# Side-chain edits in a minibinder directed at a rubrerythrin diiron-binding domain

The site posed a problem of mixed chemistry: a binder had to cover leucine, valine and aromatic side chains on a largely helical surface while accommodating the acids and amides among them. The target was a rubrerythrin diiron-binding domain-containing protein from Candidatus Glassbacteria, and the binder was a helical minibinder of 63 residues. All structures and changes in binding were computed, and none was checked by measurement.

Target sequence: MSENRSQDIQLIKLAAQVEKDSLQFLDKFIERAGASQIIPFLQQVQEESKGDLETIEVLLASLESEQVTNDMAGLSLDDYVKELQKKKSERYYPQARTKELLGELYNPIRVLGYLAESLNELADFYSTSASNIFYENEKSSFINMAAKKKDRADVVSRKRKEIITRFP

Starting binder sequence: MTEEEIFRDLLEILKELGPEAQEEYEEFRRKDPMGRFLARHYGEEYALVFFLMVLERRRRREQ

Modelled complex:
Amino acid sequence: MSENRSQDIQLIKLAAQVEKDSLQFLDKFIERAGASQIIPFLQQVQEESKGDLETIEVLLASLESEQVTNDMAGLSLDDYVKELQKKKSERYYPQARTKELLGELYNPIRVLGYLAESLNELADFYSTSASNIFYENEKSSFINMAAKKKDRADVVSRKRKEIITRFP
Amino acid sequence: MTEEEIFRDLLEILKELGPEAQEEYEEFRRKDPMGRFLARHYGEEYALVFFLMVLERRRRREQ
């Protein structure tokens, strides 16, 4: 009972971390983009992404009220995950990429390209992680999140194409 | 614990599981979208700890 739930909780904690890192990147880009024509669009993406994080955090909070511990070979994998999470993440996605991309903040075509690529990567992360979730409600939440990220990547890609054709 | 010490501990757990598990981890890290994502963006320590969680769950189901 408790081992499957504990392991599902760790995958969901990872998803929450991924969402927080993605929002942090988007926040920094919006703050630094100035009067870019894509700011209202990016703010729409930001609001959708905040909703995604809230969904994951609500799921996690309900599961953590029932949390248990487990051990493997005399060691708890939870303990290793907790230690990794204590490290300030200069290396966490997308913070490792933030310095490289900040020099490109005023190029809406490149920013939208990166955003679409990142959303597709997140969709793949959620769909693959869903196959590793034991309980059906949480698995369905990840499948739904994968679909959301995929759809959003398509919306971003269409916005990018719109800008390319408007400014040949 | 440092990230290097964590990785060393996780590698010892992987070695104890045998060469088949070691080969499977390399496939996970290189080819699986979750494994590739974790190794690329968060570090091999994350990829390995989550591989071990997935492997443990799979082995419980096979019992």
């Amino acid at each position: 009972m408790s081992e499957n739930r504990s392991q599902d909780i760790q995958l969901i904690k990872l998803a929450a971390q991924v969402e927080k890192d993605s929002l942090q990147f988007l926040d920094k880009f919006i703050e630094r983009a100035g009067a870019s024509q894509i700011i209202p669009f990016l703010q729409q993406v930001q609001e959708e992404s905040k909703g995604d994080l809230e969904t994951i955090e609500v799921l996690l909070a309900s599961l953590e009220s029932e949390q248990v511990t487990n051990d493997m070979a005399g060691l708890s994998l939870d303990d290793y995950v907790k230690e990794l999470q204590k490290k300030k993440s200069e290396r966490y996605y997308p913070q490792a990429r933030t310095k490289e991309l900040l020099g490109e903040l005023y190029n809406p075509i490149r920013v939208l390209g990166y955003l679409a690529e990142s959303l597709n990567e997140l969709a793949d992360f959620y769909s693959t992680s869903a196959s590793n979730i034991f309980y059906e409600n949480e698995k369905s939440s990840f499948i739904n999140m994968a679909a959301k990220k995929k759809d959003r990547a398509d919306v971003v890609s269409r916005k990018r194409k719109e800008i390319i054709t408007r400014f040949p | 614990m440092t990230e290097e010490e964590i990785f060393r501990d996780l590698l010892e757990i992987l070695k104890e599981l045998g060469p088949e598990a070691q080969e499977e981890y390399e496939e996970f890290r290189r080819k699986d979208p979750m494994g590739r994502f974790l190794a690329r963006h968060y570090g091999e320590e994350y990829a390995l700890v989550f591989f071990l969680m997935v492997l443990e769950r799979r082995r419980r189901r096979e019992q």

At each step, a script made one edit to the best design so far, termed the reference, and the variant was compared with it.

1. Val54Leu altered a residue in binder helix 4 that rested against target Asn132. The variant scored far above the starting design and became the reference. Leucine had the same partner, so the contacts did not explain the gain. A larger side chain may have filled the space beside Asn132 more completely.

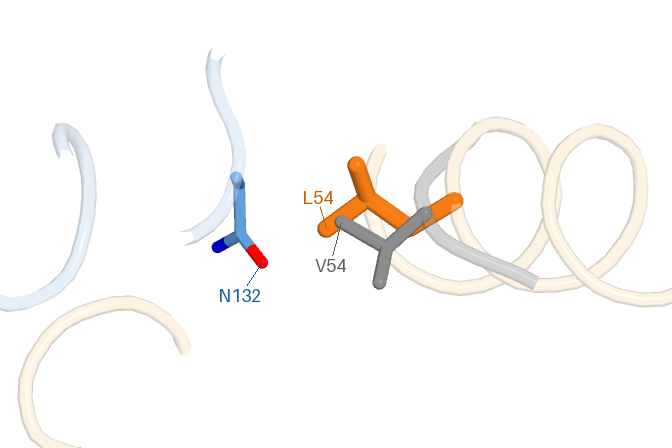
Val54Leu is shown beside target Asn132, with the old side chain in gray, the new one in orange and the target residue in blue. Dashes in these pictures mark polar contacts in a single prediction; the text counts only contacts that most of the models share.

2. Glu56Gln removed a negative charge in helix 4 that lay close to the like charge of target Glu3. The edit was predicted to be neutral and was not kept. Glutamine formed a hydrogen bond to target Gln7, and the backbone of binder Tyr42 gained one to target Arg91. The apparent repulsion had probably cost little.

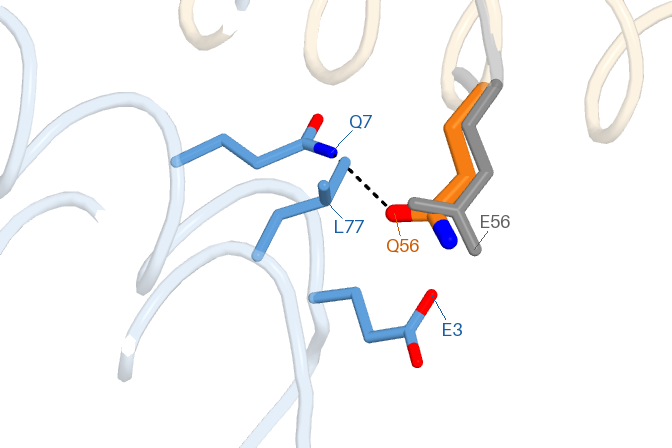
Glu56Gln is shown with target Glu3, Gln7 and Leu77.

3. Phe50Gln replaced a helix 4 ring that lay against target Gln10, Leu11, Leu14 and Val81. It was expected to reduce affinity sharply. Glutamine only grazed Leu11, although binder Met34 gained contact with target Ser129. A smaller, polar side chain presumably left this mostly nonpolar patch poorly covered.

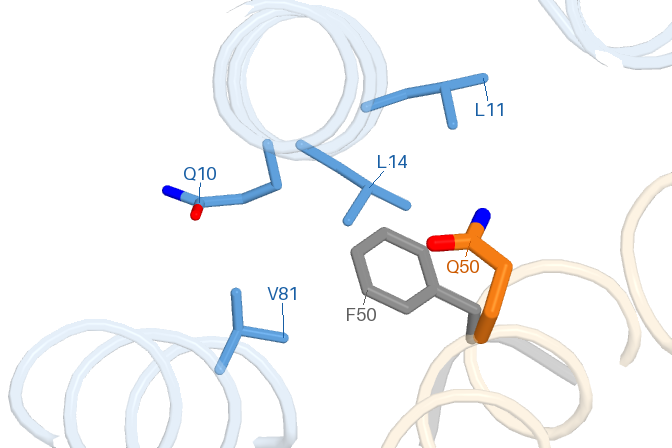
Phe50Gln is shown with target Gln10, Leu11, Leu14 and Val81.

4. In helix 3, Met34Gln changed a residue that touched target Leu11, Phe125 and Thr128. The variant scored below the reference. Glutamine kept the latter two partners and hydrogen-bonded to target Ser129 and Asn132, but it lost Leu11, and binder Phe37 lost target Tyr93. The new polar bonds apparently did not repay the cost of burying an amide in place of methionine.

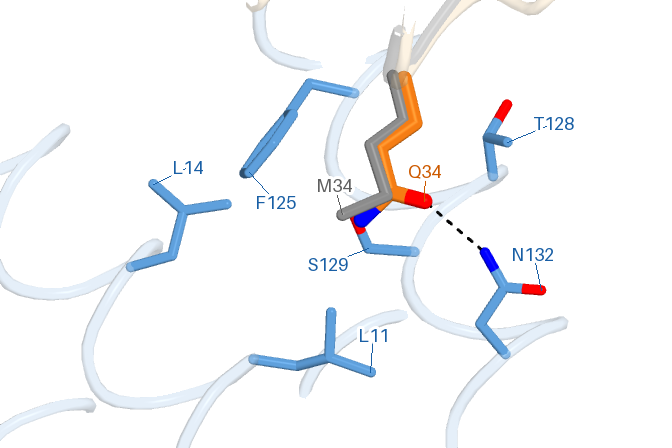
Met34Gln is shown among target Leu11, Phe125, Thr128, Ser129 and Asn132.

5. Leu38Phe enlarged a helix 3 side chain in contact with target Leu14. This edit was predicted to be strongly deleterious. The ring met target Val18 and Phe125 instead, while binder Pro33 lost target Asp124 and binder Phe50 lost target Val81. The added bulk may have displaced neighboring parts of the interface.

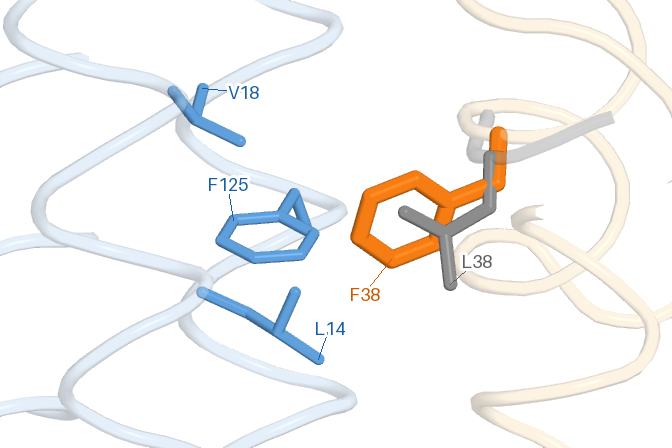
Leu38Phe is shown with target Leu14, Val18 and Phe125.

6. Phe50Met exchanged the ring covering target Gln10, Leu11, Leu14 and Val81 for a flexible, nonpolar chain. It was predicted to be damaging, though less so than glutamine. Methionine retained only Leu11, and binder Tyr46 traded contact with target Leu84 for a hydrogen bond to target Gln85. Together, the two edits suggested that both hydrophobicity and the breadth of the ring mattered.

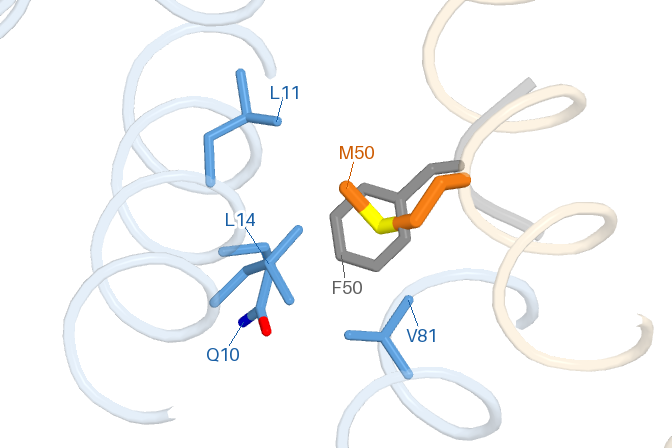
Phe50Met is shown against target Gln10, Leu11, Leu14 and Val81.

7. Leu10Asn placed an amide in helix 1, where leucine had leaned on target Tyr80. The variant scored far below the reference. No reliable bound arrangement was obtained, so its contacts could not be assigned. Asparagine is polar and a poor helix former, and it may have compromised both the cover for Tyr80 and the binder's fold.

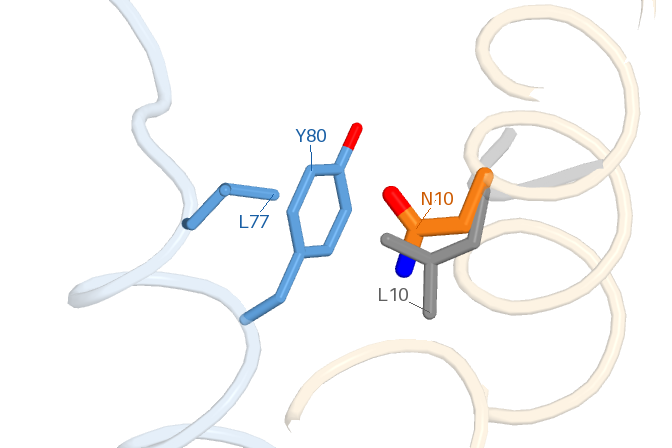
Leu10Asn is superimposed on the reference pose, with target Leu77 and Tyr80.

8. Leu54Ile substituted an isomer for the leucine adjoining target Asn132. The edit was predicted to be tolerated without benefit, and leucine stayed. Isoleucine kept that contact, and binder Met34 added target Ser129. Because isoleucine is beta-branched like valine, the earlier gain more likely reflected size than the removal of branching near the backbone.

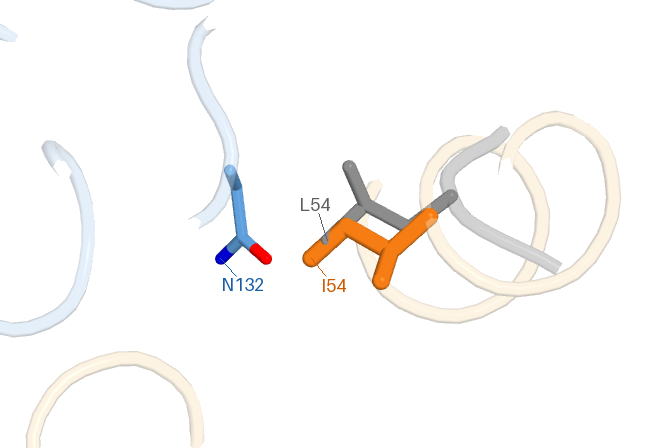
Leu54Ile is shown next to target Asn132.

9. Phe37Glu put an acid in place of a helix 3 ring that contacted target Val18, Tyr93, Glu121, Leu122 and Phe125. A large reduction in affinity was expected. The variant could not be placed on the target with confidence. Glutamate would plausibly have forfeited broad nonpolar packing while bringing a like charge toward Glu121.

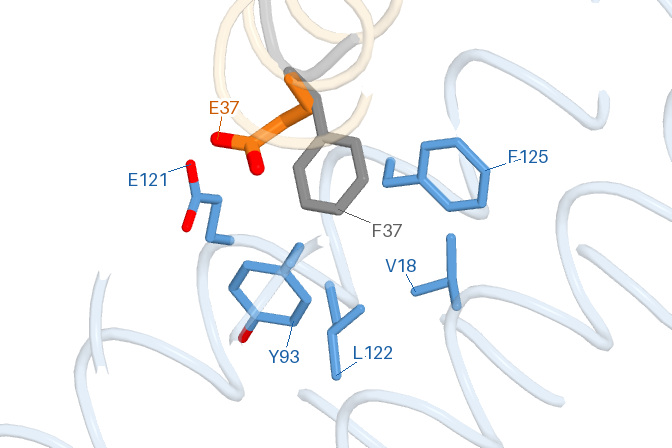
Phe37Glu is overlaid on the reference pose, with target Val18, Tyr93, Glu121, Leu122 and Phe125.

10. Pro33Leu changed a helix 3 residue lying against target Asp124 and Thr128. It was predicted to be deleterious. Leucine touched only Asp124, and contacts farther along the helix shifted, with binder Phe37 exchanging target Tyr93 for Tyr92. The rigid proline may have helped to set the position of this helix.

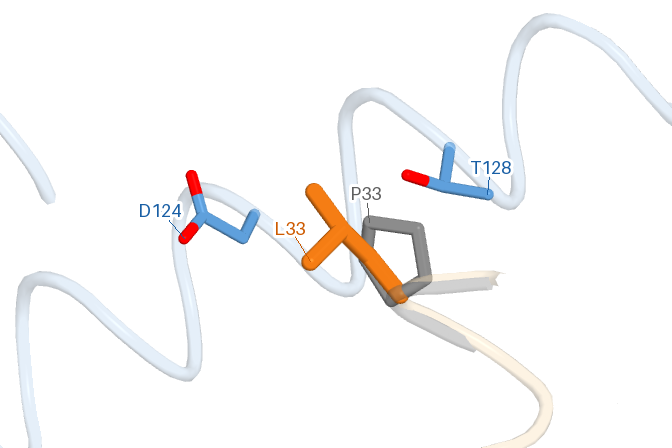
Pro33Leu is shown with target Asp124 and Thr128.

11. Tyr42Arg replaced a helix 3 tyrosine that contacted target Val18, Tyr92 and Tyr93 and hydrogen-bonded to target Asp21. The resulting design scored far below the reference. Arginine formed a salt bridge with Asp21, and binder Glu45 formed another with target Arg91, but the ring's packing was gone. Ion pairs were apparently a poor substitute for it.

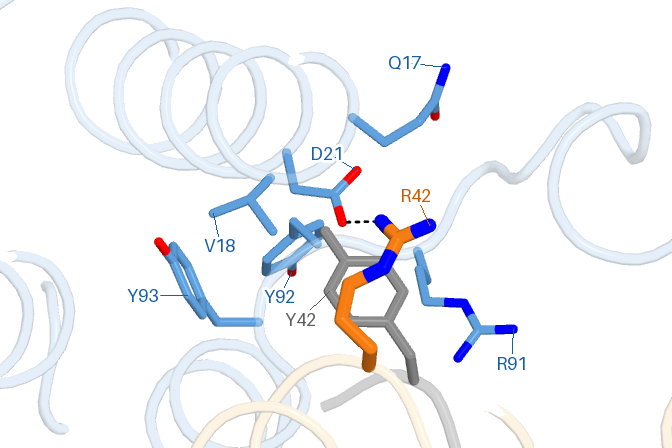
Tyr42Arg is shown among target Val18, Asp21, Arg91, Tyr92 and Tyr93.

12. His41Asn altered a helix 3 residue that lay against target Tyr93 and Glu121, with a backbone hydrogen bond to the former and a side-chain bond to the latter. Predicted affinity was essentially unchanged, and the reference stood. Asparagine kept only the packing against Tyr93, suggesting that these hydrogen bonds contributed little on balance.

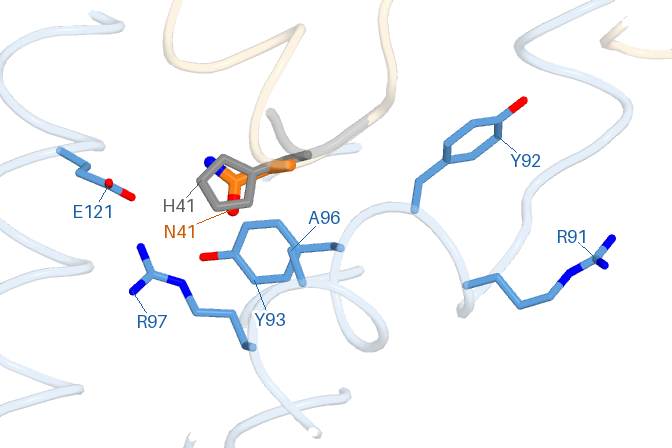
His41Asn is shown with nearby target residues, including Tyr92, Tyr93 and Glu121.

13. Met34Phe introduced a ring where methionine met target Leu11, Phe125 and Thr128. The variant scored about level with the reference and was not carried forward. Phenylalanine held Leu11 and Phe125, gave up Thr128 and reached target Leu14 and Ser129. Unlike glutamine, it preserved nonpolar contact with Leu11, which may explain why it was accommodated.

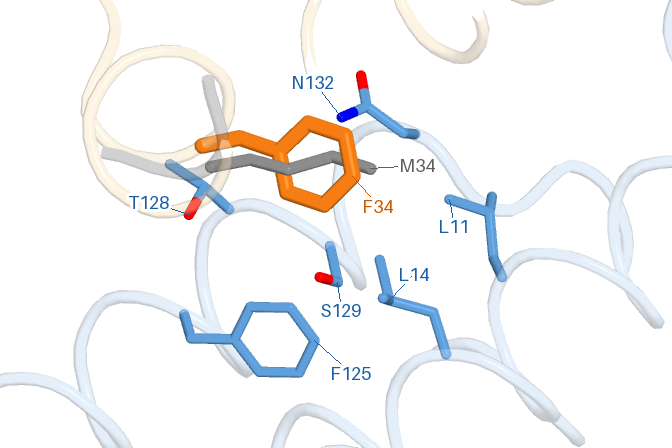
Met34Phe is shown with target Leu11, Leu14, Phe125, Thr128 and Ser129.

14. Pro33Ser substituted a small polar residue for the proline touching target Asp124 and Thr128. The edit was expected to reduce affinity. Serine kept both partners, while binder Phe37 again lost target Tyr93 and binder Tyr46 gained a hydrogen bond to target Gln17. The shortfall of both serine and leucine pointed to proline's backbone constraint as the likely advantage.

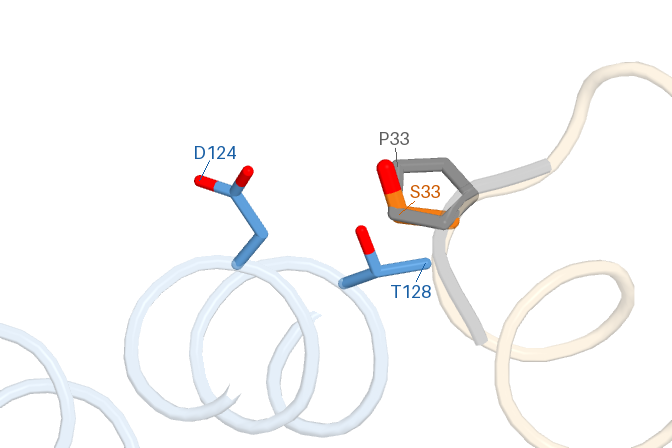
Pro33Ser is shown beside target Asp124 and Thr128.

15. Ile6Lys brought a charge into helix 1, where isoleucine sat against target Tyr80 and Leu84. It was predicted to be severely damaging. Lysine kept Tyr80 and formed a salt bridge with target Glu83, but lost Leu84. Binder Met1 also lost its contacts with target Tyr80 and Lys87, and binder Asp9 its hydrogen bond to Tyr80. Isoleucine probably helped to seat this whole end of the binder.

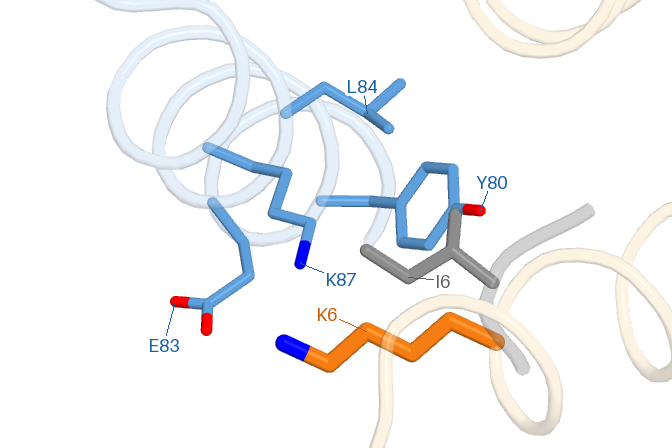
Ile6Lys is shown with target Tyr80, Glu83, Leu84 and Lys87.

16. Glu56Arg reversed the binder charge near target Glu3. The predicted effect was neutral, so glutamate remained. Arginine formed a salt bridge with that residue and touched target Leu77. With acid, amide and base all faring alike, charge here seemed unimportant, perhaps because water screened it.

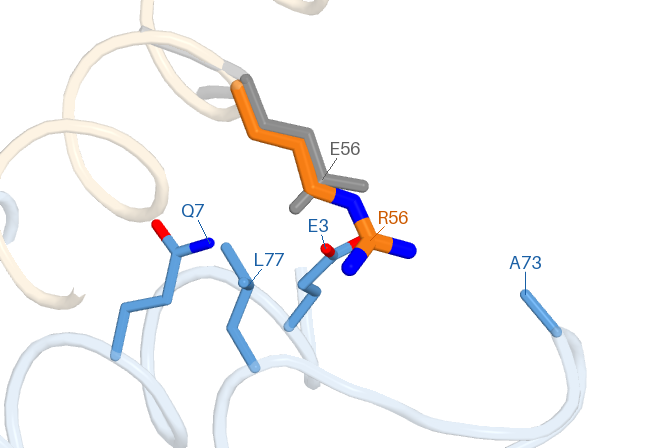
Glu56Arg is shown with target Glu3, Gln7, Ala73 and Leu77.

17. Met34Ile placed a beta-branched residue at the position contacting target Leu11, Phe125 and Thr128. This variant scored far below the reference and yielded no dependable binding geometry. Given the glutamine and phenylalanine results, the position appeared to need reach as well as nonpolar character, and isoleucine carries its bulk close to the backbone.

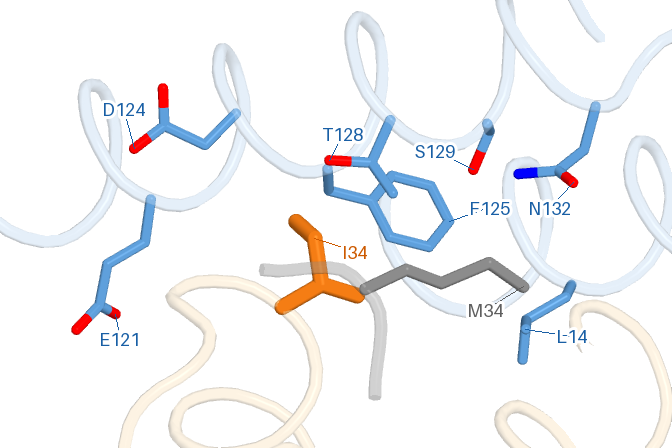
Met34Ile is superimposed on the reference pose, with target residues including Leu14, Phe125, Thr128 and Ser129.

18. Arg57Asn shortened a helix 4 residue that formed a salt bridge with target Asp8 and hydrogen bonds to target Gln7 and the backbones of target Asn4 and Asn132. The edit was predicted to be beneficial, and the variant became the reference. Asparagine kept only the packing and hydrogen bond with Gln7, which binder Leu54 now also touched. The contacts did not readily explain the gain, but a compact side chain may have allowed a closer fit and cost less to immobilize.

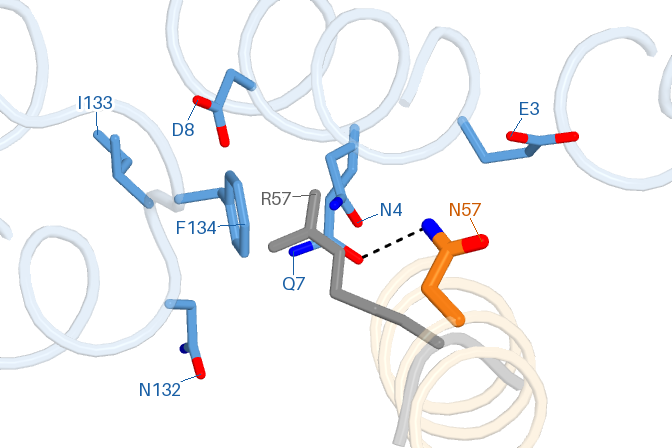
Arg57Asn is shown among target Asn4, Gln7, Asp8, Asn132 and Phe134.

The best design overall carried Val54Leu/Arg57Asn. It scored far above the starting design, and its interface was predicted with confidence.

Final binder sequence: MTEEEIFRDLLEILKELGPEAQEEYEEFRRKDPMGRFLARHYGEEYALVFFLMLLENRRRREQ

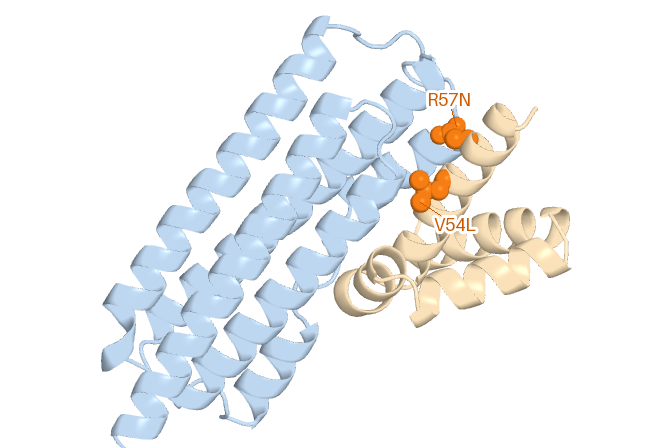
The final complex is shown with the target in pale blue, the binder in pale orange and the Val54Leu/Arg57Asn side chains as orange spheres.

The predictions favored an interface carried by well-fitted nonpolar and aromatic side chains. Binder Phe37 covered target Val18, Leu122 and Phe125, binder Phe50 covered target Leu11, Leu14 and Val81, and binder Tyr42 combined ring packing with a hydrogen bond to target Asp21. Around target Tyr80, the binder's aliphatic Ile6 and Leu10 were preferred. Shape also appeared to count, with proline favored at binder position 33, methionine or phenylalanine at 34, leucine at 38, leucine or isoleucine at 54, and asparagine over arginine at 57. Positions 41 and 56 tolerated the alternatives tried.

The edits to avoid, according to the predictions, were polar or charged replacements of the nonpolar contacts, even those that added hydrogen bonds or salt bridges. Also disfavored were loss of the ring at binder position 50, a bulkier ring at 38, isoleucine at 34 and removal of the proline at 33.